User: The target is a Roadblock/LAMTOR2 domain-containing protein from Nitrosopumilales: MSDSNYDKVKHLVEVEDDILAVFTVALGRENHMENLSIAKNAKITENFVDNIFAKLQGNFRNMKEELERDNILGRLKWTINETERIRTLIIYEKDRAVFVLIKSTTSLSDTVDNILGYYYESEDPPKDLFRI
The starting antibody Fv is: VH: EVQLLESGGGLVQPGGSLRLSCAASGFTFKRRMAMWVRQAPGKGLEWVSGIDLIDGKTVYADSVKGRFTISRDNSKNTLYLQMNSLRAEDTAVYYCAYYYYSYHLRTREMIWGQGTMVTVSS VL: DIQMTQSPSTLSASVGDRVTITCRASQSIGSYFAWYQQKPGKAPKLLIYKASTLQSGVPSRFSGSGSGTEFTLTISSLQPDDFATYYCQQQYFPPTFGQGTKVEIK
Where is the site?

Advisor: It centers on two helical stretches of the target, D7 to V15 and S109 to E121, along with strand residue W78 and nearby loops. Binder residues carry HC or LC for heavy or light chain, numbered sequentially along each; unprefixed residues are the target's. Every structure and outcome here is computed, and none is measured.

User: Does HC I51P + HC Y99K + HC R108K weaken or strengthen the predicted grip? HC I51 has no steady contact, HC Y99 hydrogen-bonds to E121, and HC R108 salt-bridges E121 and hydrogen-bonds to its backbone.

Advisor: It weakens it greatly in the prediction, leaving no reliable pose. Lysines may not reproduce the bonds to E121, and proline may distort CDR-H2. The starting design remains the incumbent.

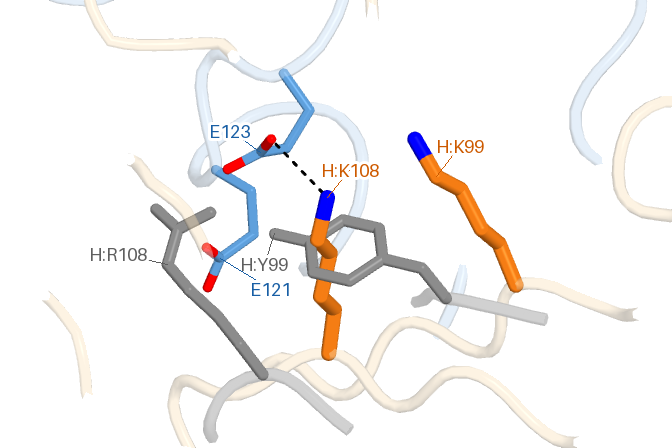
HC R108K and HC Y99K near E121 and E123, with old side chains gray, new ones orange and target residues blue. Throughout, dashed lines are the polar contacts of just the one model drawn; the text counts only contacts that most of the models share.

User: Is HC M33W + HC D52Y + LC F93I a gain or a loss? None of the old residues touches the target steadily.

Advisor: A predicted loss, with no dependable placement of the binder. Lost contacts cannot explain it, though the bulky new aromatics may crowd the loops.

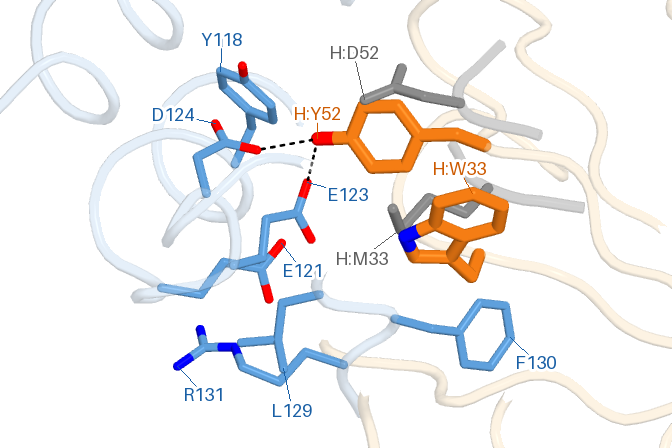
HC D52Y and HC M33W with Y118, E121 and nearby target residues.

User: Predict the consequence of HC I54V + HC Y101V. HC I54 rests against H11, E14, V15 and Y118, and HC Y101 against G117, Y120 and E121.

Advisor: Probably much weaker engagement, and the pose becomes uncertain. Both side chains shrink, which plausibly leaves gaps against the helices.

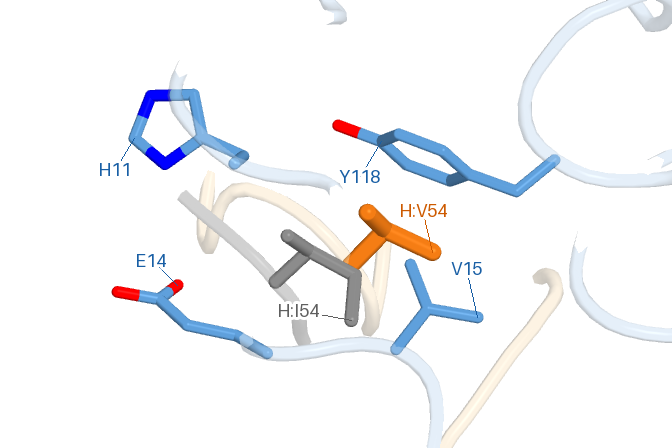
HC I54V laid onto the incumbent's pose, beside H11, E14, V15 and Y118.

User: Give me a call on HC K30H + HC Y101H + LC F93E: keep, cut or indifferent? HC K30 salt-bridges D17, HC Y101 covers G117, Y120 and E121, and LC F93 has no steady partner.

Advisor: Cut; predicted binding worsens sharply, and no trustworthy pose emerges. Mostly neutral histidine is a poor partner for D17, and the added glutamate may be unwelcome near an acidic target.

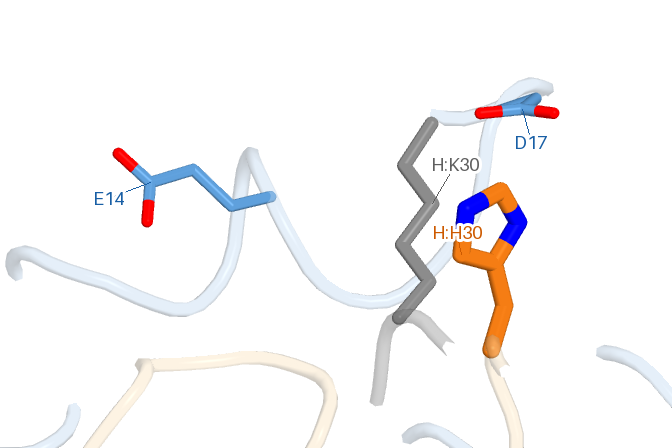
HC K30H laid onto the incumbent's pose, beside E14 and D17.

User: Is HC I54L + HC K57S + HC Y103N a stronger binder than the incumbent? HC I54 sits against H11, E14, V15 and Y118, while HC K57 lacks steady contact. HC Y103 packs against W78, L116 and Y120 and hydrogen-bonds to W78 and, through backbone, D113.

Advisor: No, it is predicted to be far weaker, with no settled pose. Losing the ring at HC 103 is a likely cause, though the other changes may contribute.

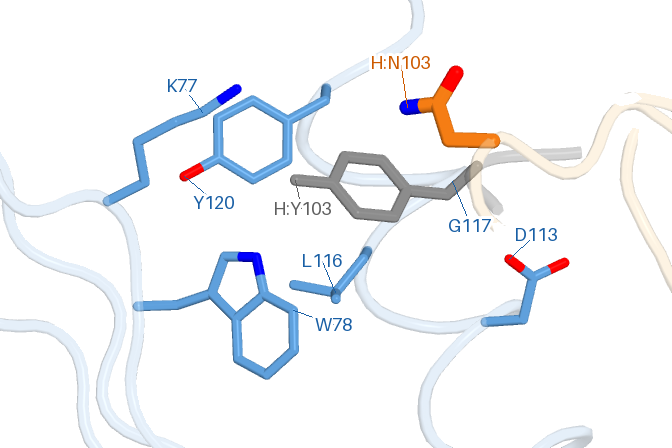
HC Y103N laid onto the incumbent's pose, among W78, D113, L116 and Y120.

User: Does HC I54S + LC F93V weaken or strengthen the grip? Only HC I54 has steady contacts, with H11, E14, V15 and Y118.

Advisor: It weakens the modelled grip severely, and the pose is unreliable. Small, polar serine presumably cannot cover V15 and Y118 as isoleucine does.

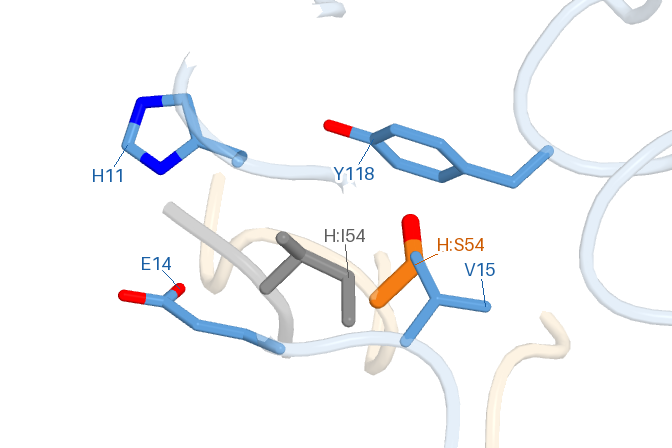
HC I54S laid onto the incumbent's pose, beside H11, E14, V15 and Y118.

User: Is HC D52E alone a gain or a loss? The aspartate has no steady contact.

Advisor: A loss, by prediction. The glutamate finds no partner either, but the pose moves: HC I54 leaves V15 and LC Y32 meets P126. The extra length may disturb how CDR-H2 sits.

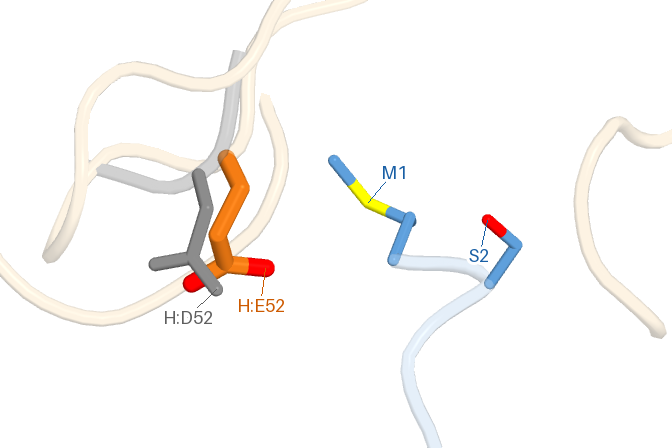
HC D52E with the target's M1 and S2.

User: Predict the consequence of HC Y103N + HC H104K. HC Y103 lies against W78, L116 and Y120, and both residues hydrogen-bond to D113.

Advisor: Probably far weaker engagement, without a credible pose. Lysine could in principle pair with D113, but that apparently cannot make up for removing both rings.

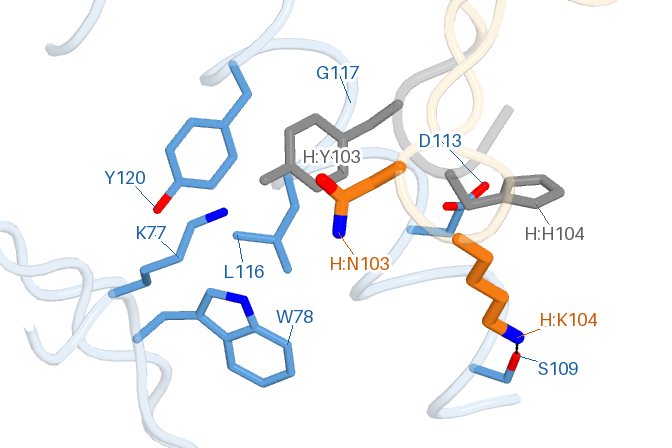
HC Y103N and HC H104K with W78, S109, D113, L116 and Y120.

User: Keep or cut HC D55S + HC H104F + LC G30L? HC D55 touches H11, HC H104 packs against and hydrogen-bonds to D113, and LC G30 has no steady contact.

Advisor: Keep; predicted binding improves, and this mutant becomes the incumbent. In a shifted pose, HC F104 retains the backbone bond to D113 and nestles against W78, S109, V112, D113 and L116. HC S55 still touches H11, and LC L30 reaches P125. Filling a largely hydrophobic patch with phenylalanine is an attractive explanation, but the changes share the credit.

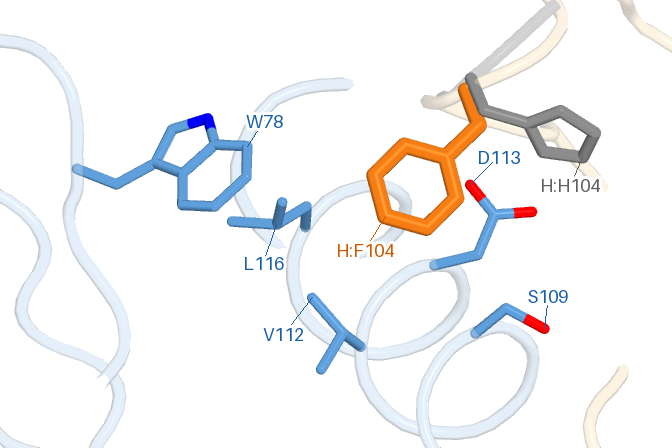
HC H104F with W78, S109, V112, D113 and L116.

User: Is HC R31I + HC M33R stronger than the new incumbent? Neither old residue contacts the target steadily in this pose.

Advisor: Yes, it is predicted stronger, and both changes carry forward. HC I31 has no partner, while HC R33 packs against and salt-bridges E121. HC R32 and HC R108 lose their bridges to E121, and HC R32 instead meets G117 and the N114 backbone. HC 33 may simply be a better place from which to reach E121.

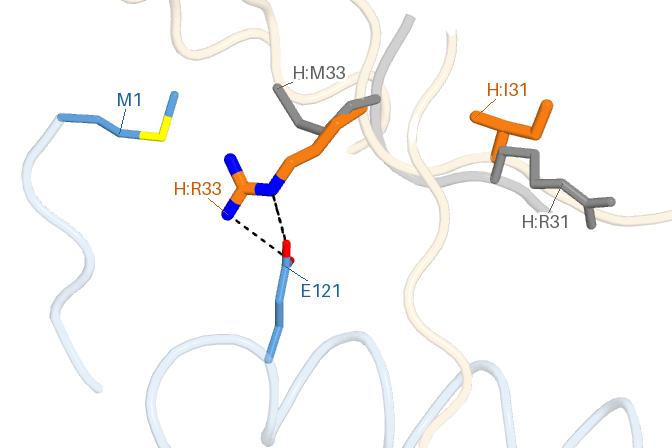
HC M33R and HC R31I with the target's M1 and E121.

User: Does HC Y101F + HC Y103G + HC F104Y weaken or strengthen the grip? HC Y101 touches G117 and E121, HC Y103 bonds to K77 and W78 and packs against W78, L116 and Y120, and HC F104 fills the patch around V112.

Advisor: It weakens the computed grip greatly. The pose shifts, yet HC F101 and HC Y104 preserve their packing, the latter adding a bond to the S109 backbone. HC G103 retains only backbone bonding to D113, so its missing ring is the main suspect.

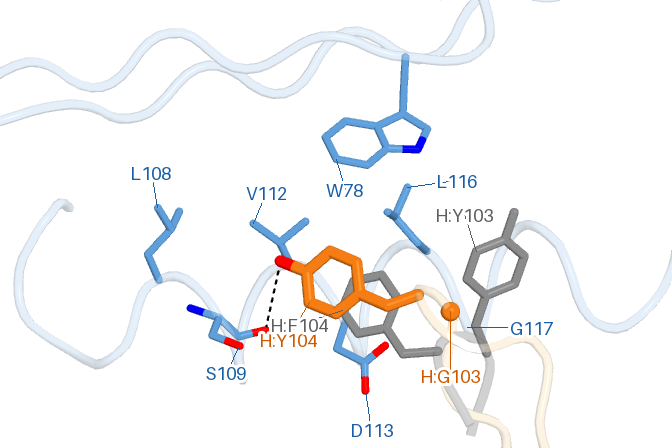
HC F104Y and HC Y103G with W78, S109, V112, D113 and L116.

User: Is HC Y100N + LC Y32L a gain or a loss? HC Y100 hydrogen-bonds to D113, and LC Y32 grazes P125.

Advisor: A predicted loss. Neither replacement holds a contact, and HC R32 lets go of N114 and G117. The tyrosine at HC 100 may both reach D113 and brace neighboring residues.

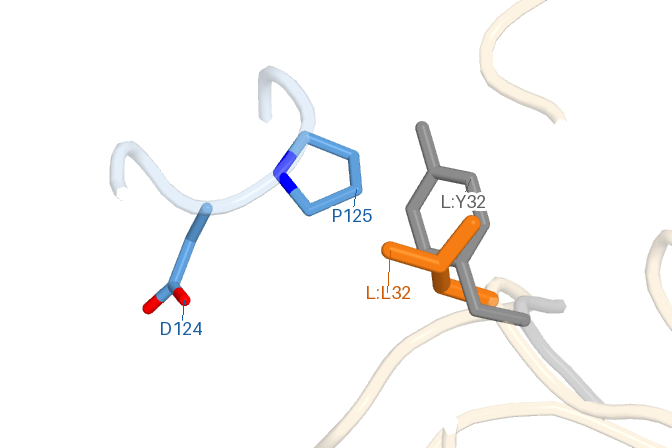
LC Y32L beside D124 and P125.

User: Predict the consequence of HC Y99A + HC F104L. HC Y99 brushes E121, and HC F104 lies against W78, S109, V112, D113 and L116.

Advisor: Probably weaker engagement. HC A99 loses touch, and HC L104 holds S109 and D113 but misses W78, V112 and L116, although HC Y101 picks up Y120. Leucine seems too small for this patch, despite being hydrophobic.

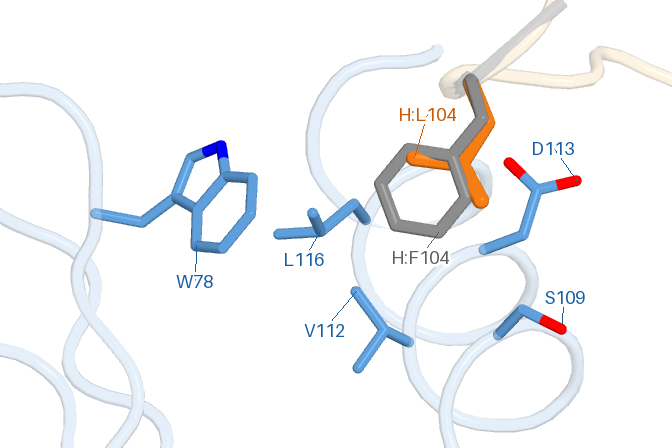
HC F104L with W78, S109, V112, D113 and L116.

User: Give me a call on HC R33H + HC Y100L + HC Y103M. HC R33 salt-bridges E121, HC Y100 bonds to D113, and HC Y103 engages K77, W78, D113, L116 and Y120.

Advisor: Cut; modelled binding worsens greatly. HC H33 offers E121 a hydrogen bond in place of the bridge, HC L100 loses D113, and HC M103 loses K77 and W78. HC R32 again releases N114 and G117. These losses probably add up.

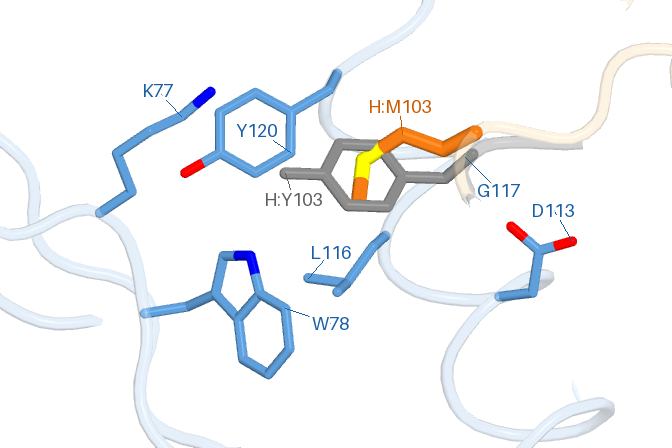
HC Y103M with K77, W78, D113, L116 and Y120.

User: Is HC R106H + LC L30M + LC Y32L stronger than the incumbent? HC R106 sits near the like-charged K77, LC L30 skims P125 and P126, and LC Y32 skims P125.

Advisor: No, weaker in the prediction. The charge repulsion disappears and both new LC residues rest on P125, so the contacts do not explain the drop.

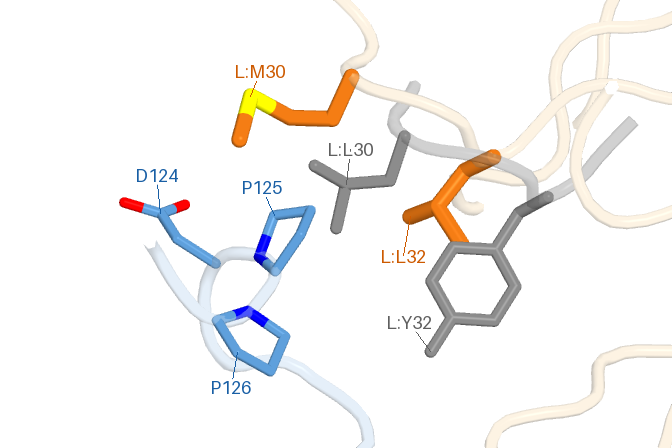
LC L30M and LC Y32L beside D124, P125 and P126.

User: Does HC K57S + HC Y101I + LC F93S weaken or strengthen the grip? HC Y101 covers G117 and E121, while HC K57 lightly touches D7 and LC F93 lightly touches E121.

Advisor: It weakens the predicted grip greatly. The pose moves, neither serine makes steady contact, and HC I101 holds only E121. HC R32 loses its N114 bond and HC R33 its packing on E121. A flat ring may fit over G117, which has no side chain, better than a branched residue.

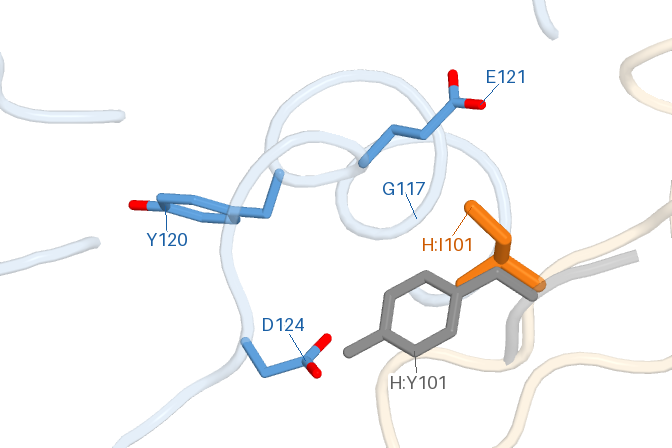
HC Y101I with G117, Y120, E121 and D124.

User: Is HC S102R a gain or a loss? The serine hydrogen-bonds to D113.

Advisor: A predicted gain, and it carries forward. The arginine only grazes D113, while HC Y101 gains packing against Y120. Positive charge near an acidic surface may help, but the contacts explain little.

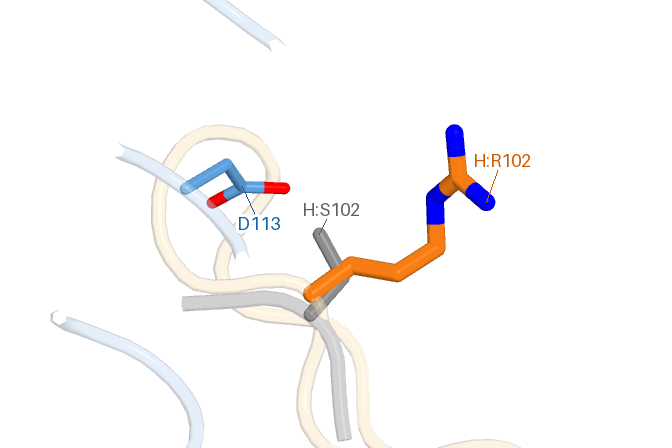
HC S102R beside D113.

User: Which design is best overall?

Advisor: This incumbent, with HC R31I + HC M33R + HC D55S + HC S102R + HC H104F + LC G30L. It has a confidently modelled interface and is predicted to bind far better than the start.
Its sequence is: VH: EVQLLESGGGLVQPGGSLRLSCAASGFTFKIRRAMWVRQAPGKGLEWVSGIDLISGKTVYADSVKGRFTISRDNSKNTLYLQMNSLRAEDTAVYYCAYYYYRYFLRTREMIWGQGTMVTVSS VL: DIQMTQSPSTLSASVGDRVTITCRASQSILSYFAWYQQKPGKAPKLLIYKASTLQSGVPSRFSGSGSGTEFTLTISSLQPDDFATYYCQQQYFPPTFGQGTKVEIK

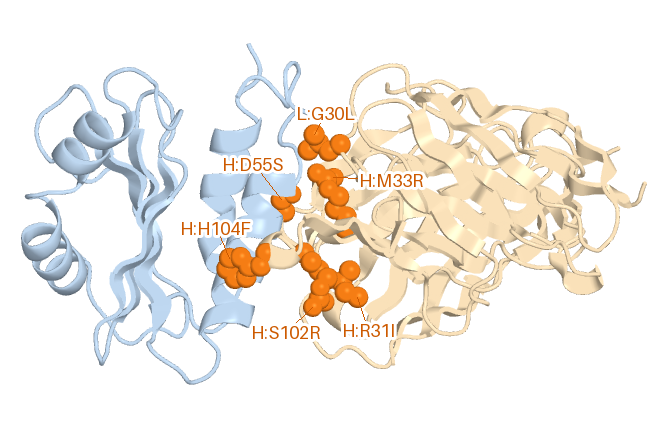
The whole final complex, with the target pale blue, the binder pale orange and side chains that differ from the start as orange spheres.

User: What does this target want from a binder?

Advisor: The predictions favor an aromatic CDR-H3 against the S109 to E121 helix and W78: HC Y101 over G117, Y120 and E121, HC Y103 against W78, L116 and Y120, and HC F104 in the patch around V112. The backbone at HC 103 and HC 104 bonds to D113.

Around that core, they favor positive residues facing acids: HC R33 at E121, HC K30 at D17 and HC K57 at D7. Arginine is also preferred over serine at HC 102. Hydrophobic HC I54 covers V15 and Y118, short HC D52 hydrogen-bonds to Y118, and LC L30 and LC Y92 rest on P126 and P125.

They disfavor shrinking the CDR-H3 rings, replacing HC I54, enlarging HC D52, or trading lysines and arginines for histidine. Most of that evidence comes from combined changes; only HC D52E and HC S102R are isolated.